# Mutating a nanobody against ubiquitin-related modifier 1 homolog

The target was ubiquitin-related modifier 1 homolog from Aculeata.

Target sequence: MSIESSSVPVIIEFGGGAELLFDKKKKHSVDLPGNEWTIQKLLFWIKDNLLKERPELFMQGDTVRPGILVLVNDTDWELLGESNYNINSGDTILFISTLHGG

Starting nanobody, numbered sequentially like the target: QVQLVESGGGLVQPGGSLRLSCAASGFSISDYPVGWYRQAPGKQRELVARFILGPRISYADSVKGRFTISGDNAKNTVYLQMNSLKPEDTAVYYCNAILLPHDLDYPPEYYWGQGTQVTVSS

Here is the predicted structure of the unmutated complex.
């Protein structure tokens, strides 16, 4: 029996133009390996696994670029602890921006 | 210049209905998240209903099934239809818009109306 059997299924969505950084793919259903995922850890996972452009077009330091709106289950992440939010199984994380190519 | 003007508040008995209007100018309501927040005396402002992106809508759990948000792009106006009103719905209702910047080095800009009072009492 495998000791690493846990994963956190989530839906990652991009809109408003943010999807341009991800080959125009708006919705990504993924199983995050292991456990104890924060949005900060998710941002680095997205950078390493989904992002098709230079990281600075999506991230600034260890968080999203200032102009990107982040919603967790349609709630502003600002109300949930921002990058420190602990992701739950079944969560939908939506990134919205007005990117104009690039 | 961005402006949001609410109307339609008033006094209503429990079980009654009201329709709030938010007339927007300076941007198109179809381009950005637009919605309604409310604030009861002594409480924090809370989300009631919001258009997030395109047809995607979010409602607070406490209003689901009773409140409906809608928009009229030709009038650049967002509505909140409030049915089956309860005393706990008493609050000042604020229209809100979140304008996403073209230069992502700047944060989103939050705009608020002046608010419209809704009072549910017998």
């Amino acid at each position: 029996m495998s000791i690493e059997s846990s994963s956190v299924p989530v839906i990652i969505e991009f809109g408003g133009g943010a999807e341009l950084l991800f080959d125009k793919k708006k919705k990504h259903s993924v199983d995050l390996p292991g456990n104890e995922w924060t949005i900060q850890k998710l941002l680095f996972w997205i950078k390493d696994n989904l992002l098709k452009e230079r990281p600075e077009l999506f991230m600034q330091g260890d968080t999203v670029r200032p102009g990107i709106l982040v919603l967790v289950n349609d709630t502003d992440w600002e109300l949930l602890g921002e990058s420190n939010y602990n992701i739950n199984s079944g969560d939908t994380i939506l990134f919205i921006s007005t990117l104009h190519g690039g | 210049q961005v402006q949001l003007v609410e109307s339609g508040g008033g006094l209503v008995q429990p079980g009654g209905s009201l329709r709030l209007s938010c007339a927007a100018s300076g941007f198109s309501i179809s381009d950005y998240p637009v919605g309604w927040y409310r604030q009861a005396p002594g409480k924090q402002r809370e989300l009631v209903a919001r258009f997030i992106l395109g047809p995607r809508i979010s409602y607070a759990d406490s209003v689901k099934g009773r409140f409906t948000i809608s928009g009229d792009n030709a009038k650049n106006t967002v509505y909140l239809q409030m049915n089956s009103l309860k005393p706990e719905d008493t609050a000042v209702y604020y229209c809100n818009a979140i304008l996403l910047p073209h230069d992502l080095d700047y944060p989103p800009e939050y705009y608020w109306g002046q608010g419209t009072q809704v009072t549910v009492s017998s």

All structures and binding changes described here were computer predictions, not measurements.

Candidate 1. Following Y106L in CDR3, the binder was predicted to bind far less tightly than the starting baseline. Tyr106 had formed a backbone-to-backbone hydrogen bond with target Gly67, whereas the leucine variant could not be placed reliably on the target. Leucine has the same backbone groups, so that bond does not explain the loss.

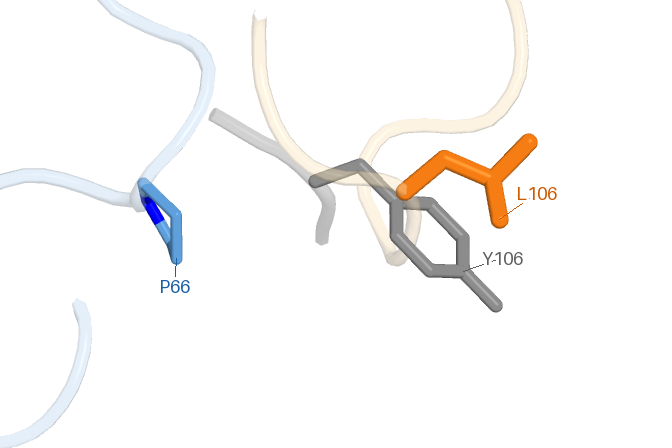
Y106L near target Pro66, with the variant laid onto the earlier pose, the old side chain gray, the new one orange and the target blue. Only one of the repeated predictions is pictured each time, with dashes for its possible hydrogen bonds; a bond that most other predictions lack is treated as absent in the text.

Candidate 2. According to the prediction, the Y32F+P107F variant bound far worse than the baseline. Tyr32 in CDR1 had only grazed target Thr98, and Pro107 in CDR3 had lightly brushed target Pro66 and Gly67. The variant had no dependable binding pose. Losing proline may have loosened the loop, but neither mutation was tested alone.

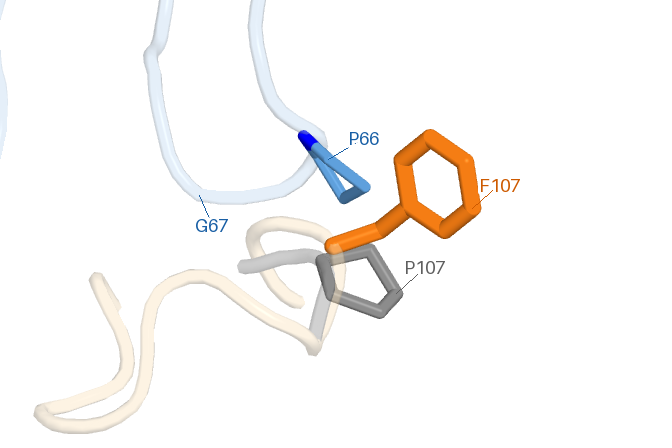
P107F beside target Pro66 and Gly67.

Candidate 3. With H102L applied in CDR3, predicted binding was greatly reduced. His102 had made only marginal contact with target Thr98, yet the leucine variant's placement was uncertain. So faint a contact does not account for the result, and it shows that a lightly engaged residue is not necessarily free to change.

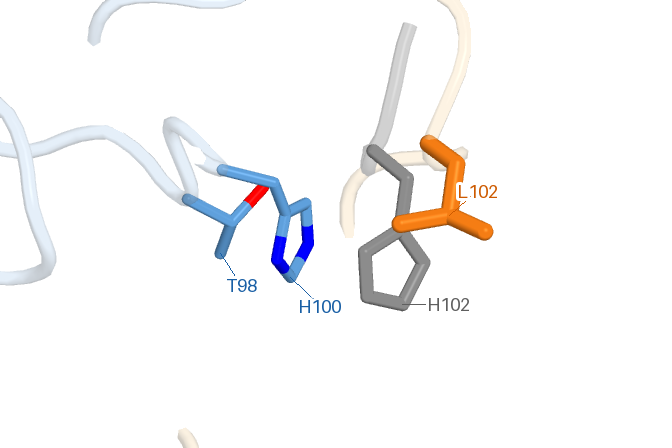
H102L near target Thr98 and His100, with the variant laid onto the earlier pose.

Candidate 4. With P55L in place in CDR2, the modelled binder engaged the target better than the baseline did. Pro55 had made no consistent contact, while Leu55 rested against Leu94 on a target strand. Covering that hydrophobic side chain probably outweighed the loss of the contact between binder Leu53 and target Gly15. This candidate became the baseline.

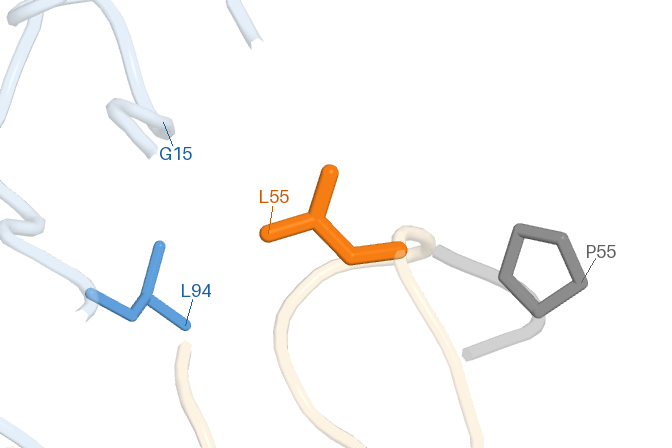
P55L with target Gly15 and Leu94, the old binder laid onto the new pose.

Candidate 5. Following P33L+Y110R, the binder was expected to bind more tightly. In CDR1, Leu33 settled against target Leu69, which proline had scarcely reached. In CDR3, Tyr110 had hydrogen-bonded to target Asp76, whereas Arg110 formed salt bridges with Asp76 and Glu78 and lay along the latter. Framework Tyr37 gained a hydrogen bond to the backbone of target Asp76 and contact with Leu79, and framework Leu47 met target Asp74. Binder Arg50 lost its bonds to Asp74 and Asp76. Both mutations suited their surroundings, so neither could take sole credit, and both entered the baseline.

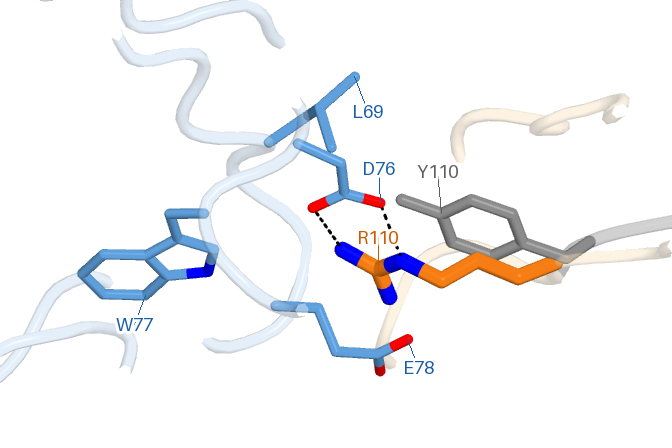
Y110R with target Leu69, Asp76, Trp77 and Glu78.

Candidate 6. The prediction had the R56K variant binding about as well as the baseline, which was kept. Arg56 in CDR2 had formed salt bridges with target Glu13 and Asp74, but lysine held no lasting contact. Binder Leu53 regained target Gly15, while binder Ile52, Leu55 and Leu100 lost target Leu71, Leu94 and Ser97, respectively. The salt bridges were apparently dispensable, at least when the positive charge remained.

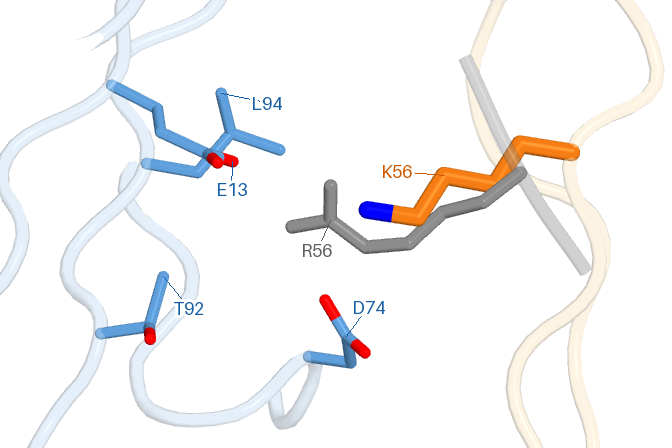
R56K with target Glu13, Asp74, Thr92 and Leu94.

Candidate 7. With L53R+P108L applied, computed binding was roughly maintained, and the baseline stood. In CDR2, arginine gave up the contact Leu53 had made with target Ile96. In CDR3, Leu108 kept proline's contact with target Leu69 and exchanged the one with Gly67 for a backbone hydrogen bond to Pro66. Binder Ile52 and Pro107 gained target Leu94 and Pro66, respectively, while binder Leu104 lost target Leu99. These changes may have cancelled out.

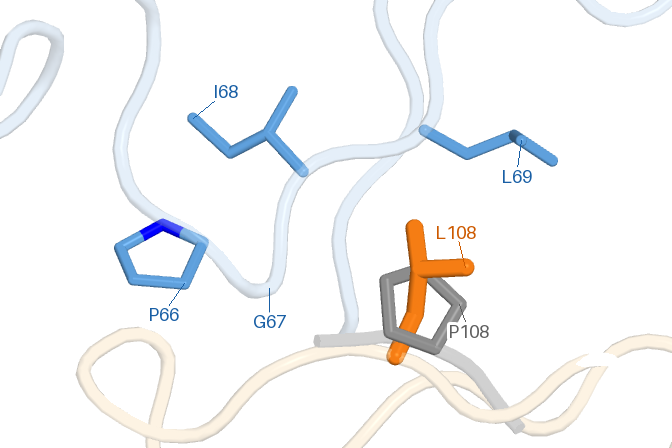
P108L with target Pro66, Gly67, Ile68 and Leu69.

Candidate 8. With I98L+L100Y in place in CDR3, the target was predicted to be engaged far worse than by the baseline. Binder Ile98 had pressed against target Leu69, but leucine merely skimmed target Asp76. Tyr100 retained the contacts of Leu100 with target Leu69, Ile96 and Thr98 but lost Ser97. Altered branching at 98 or added bulk at 100 could have spoiled the fit around Leu69.

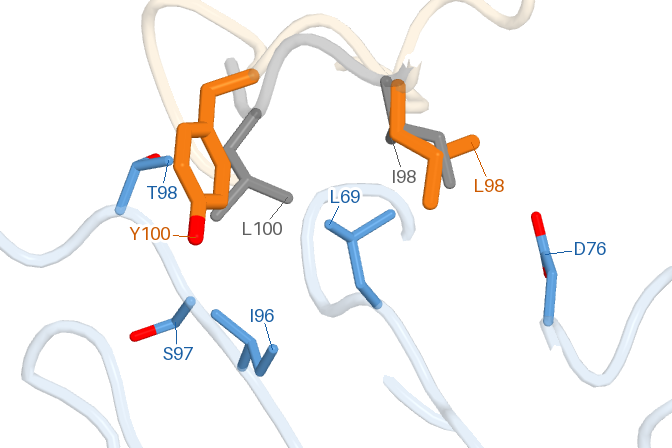
I98L+L100Y with target Leu69, Asp76, Ile96, Ser97 and Thr98.

Candidate 9. Following L53F+R110L, the binder was expected to bind much less tightly. Position 53 shifted from target Ile96 to Gly16, and Leu110 hardly reached the acidic pair Asp76 and Glu78 that arginine had bridged. Binder Arg50 recovered its salt bridge with Asp76, binder Tyr37 switched its hydrogen bond away from that residue's backbone, and framework Trp112 lost target Leu79. A hydrocarbon facing two carboxylates was a plausible cause, though L53F may have contributed.

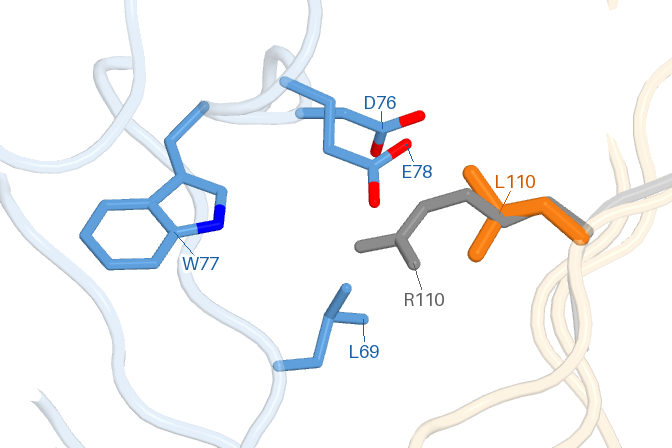
R110L with target Leu69, Asp76, Trp77 and Glu78.

Candidate 10. According to the prediction, the R50Y+L104N variant bound better than the baseline. Arg50 in CDR2 had been only just in reach of target Asp74, and tyrosine made no persistent contact. In CDR3, Asn104 kept leucine's contacts with target Arg65 and Gly67, including the backbone bond to Gly67. It traded contacts with target Ser97 and Leu99 for a hydrogen bond to the Thr98 backbone, while binder Leu100 lost target Ile96. A small amide may suit this exposed backbone, although R50Y could have helped indirectly. Both mutations were carried forward.

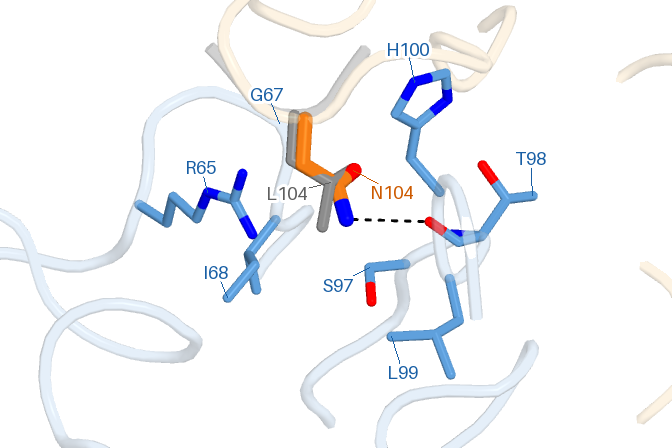
L104N with target Arg65, Gly67, Ser97, Thr98 and Leu99.

Candidate 11. With D103Q+R110H applied in CDR3, modelled binding was sharply reduced. Gln103 lost the faint contact of aspartate with target His100, and His110 offered a hydrogen bond to target Asp76 in place of arginine's salt bridges. Binder Asp105 lost its salt bridge with target Arg65. Binder Asn104 gave up its bond to target Thr98, instead touching Leu99 and bonding to Arg65 through its own backbone. Short and mostly uncharged, histidine was probably a poor substitute for arginine, but its effect was not isolated.

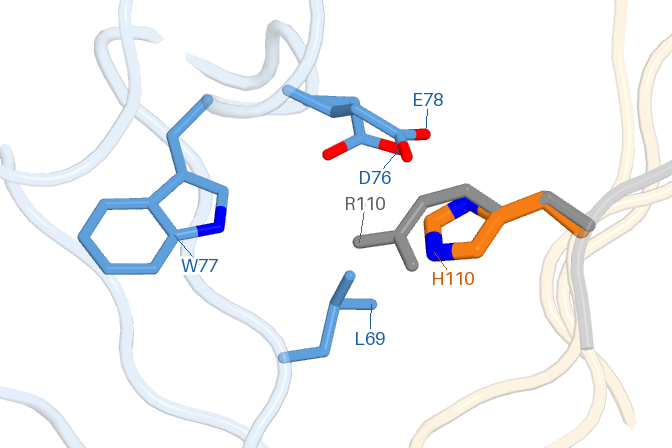
R110H with target Leu69, Asp76, Trp77 and Glu78.

Candidate 12. With L100T+Y106R in place, the modelled binder engaged the target about as well as the baseline, which was retained. Thr100 lost leucine's contact with target Leu69 and only brushed Thr98, while Arg106 preserved the backbone bond to target Gly67. Binder Asn104 exchanged contact with target Arg65 for Leu99, and binder Arg110 moved against target Asp76. Position 106 therefore needed no aromatic ring here. Since leucine had fared badly there, a side chain with a polar end may be what matters.

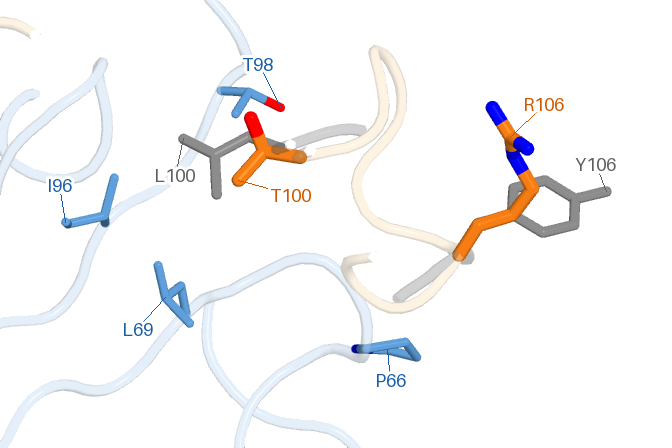
L100T+Y106R with target Pro66, Leu69, Ile96 and Thr98.

Candidate 13. Following I98S, the binder was predicted to bind far less tightly. Binder Ile98 had sat against target Leu69, and the serine variant yielded no trustworthy pose. Serine is too small and polar to replace that hydrophobic contact. Together with the leucine in candidate 8, this suggested that isoleucine's shape mattered, whether for meeting the target or for supporting CDR3.

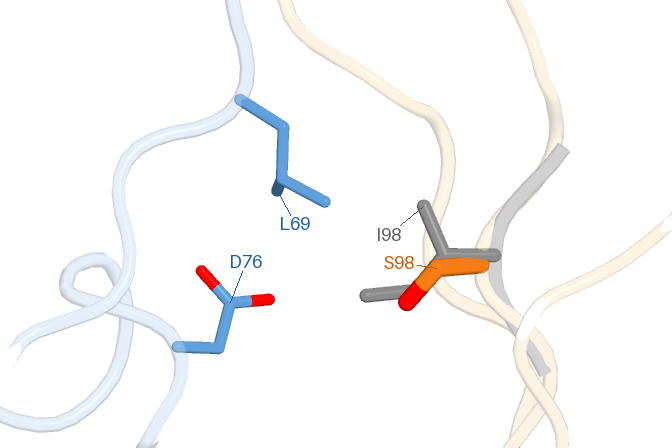
I98S near target Leu69 and Asp76, with the variant laid onto the earlier pose.

Candidate 14. In the prediction, the L55F+D105S variant bound much like the baseline and did not replace it. Phe55 kept leucine's contacts with target Leu94 and Ile96 and extended to Phe14 and Gly15. Ser105 lost the salt bridge with target Arg65, although binder Asn104 gained a hydrogen bond to that residue. Binder Leu100 regained target Ile96, but binder Leu33 left target Leu69 and binder Tyr106 lost its bond to Gly67. The broader hydrophobic contact may have offset the losses.

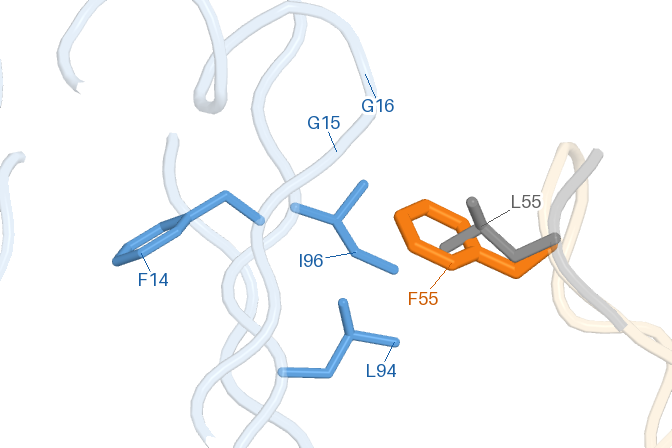
L55F with target Phe14, Gly15, Gly16, Leu94 and Ile96.

Candidate 15. With R56S+D105T applied, binding was computed to fall steeply. Ser56 made none of arginine's salt bridges with target Glu13 and Asp74, and Thr105 only skirted target Arg65 and Pro66. Binder Leu55 lost target Leu94, binder Leu53 gained Ile96, and binder Asn104 replaced its packing against Arg65 with a hydrogen bond. Candidates 6 and 14 had each tolerated losing salt bridges at one of these positions. Losing them at both, or removing the positive charge at 56, may have been too much.

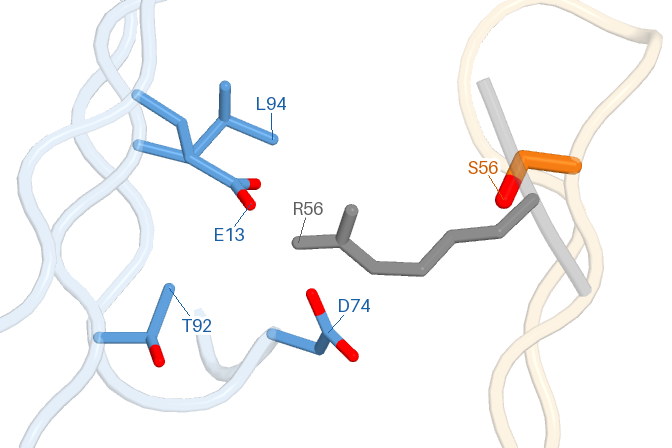
R56S with target Glu13, Asp74, Thr92 and Leu94.

Candidate 16. With P108S in place, the target was expected to be engaged far worse than by the baseline. Pro108 had nestled against target Gly67 and Leu69, whereas serine made no stable contact. Binder Asn104 also lost its packing against target Arg65 and its bond to Thr98, and binder Trp112 lost target Leu79. Because leucine had been tolerated here in candidate 7, nonpolar bulk probably mattered more than proline's rigidity.

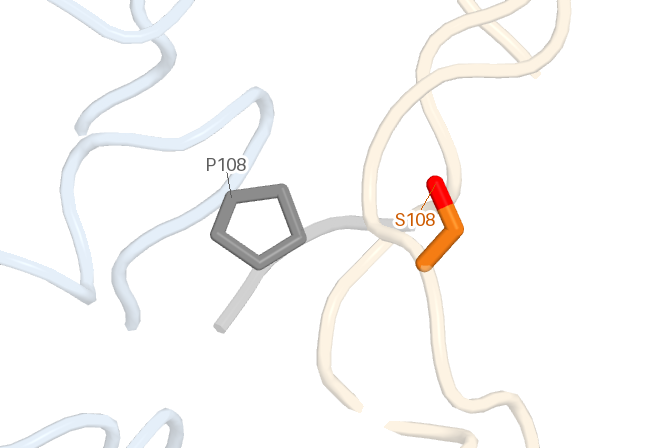
P108S, with the old binder laid onto the new pose and no target residue close enough to be drawn.

The best design was candidate 10, carrying P33L+R50Y+P55L+L104N+Y110R. It was predicted to bind far better than the starting nanobody, with a confidently modelled interface.

Final sequence: QVQLVESGGGLVQPGGSLRLSCAASGFSISDYLVGWYRQAPGKQRELVAYFILGLRISYADSVKGRFTISGDNAKNTVYLQMNSLKPEDTAVYYCNAILLPHDNDYPPERYWGQGTQVTVSS

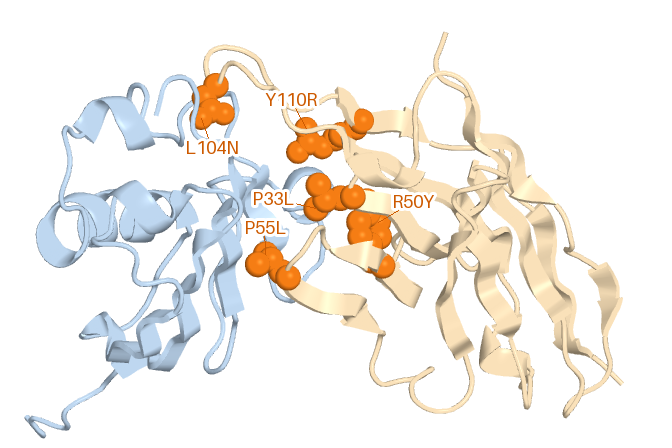
The final complex, with the target pale blue, the binder pale orange and the side chains that differ from the start shown as orange spheres.

The predictions favored a binder that covered the target's hydrophobic strands. Binder Leu33, Ile98, Leu100 and Pro108 surrounded target Leu69, with isoleucine preferred at 98 and a nonpolar side chain at 108. Binder Ile52 met target Leu71, and position 55 suited leucine, or possibly phenylalanine, against target Leu94 and Ile96. Framework Tyr37 and Trp112 covered target Leu79.

Around this patch, the predictions favored complementary charges and backbone hydrogen bonds. Arginine at binder position 110 matched target Asp76 and Glu78, and a long basic residue at 56 suited the surface near target Glu13 and Asp74. Binder Asp105 paired with target Arg65 but seemed more replaceable. Binder Pro101, Asn104 and Tyr106 fastened CDR3 to the target's loops at Gly67 and Thr98.

The predictions argued most clearly against serine at binder positions 98 and 108 and leucine at 102 and 106, each tested alone. Leucine or histidine at 110, serine at 56 with threonine at 105, and the pairs I98L+L100Y and Y32F+P107F were also disfavored, although those results could not be assigned to a single mutation.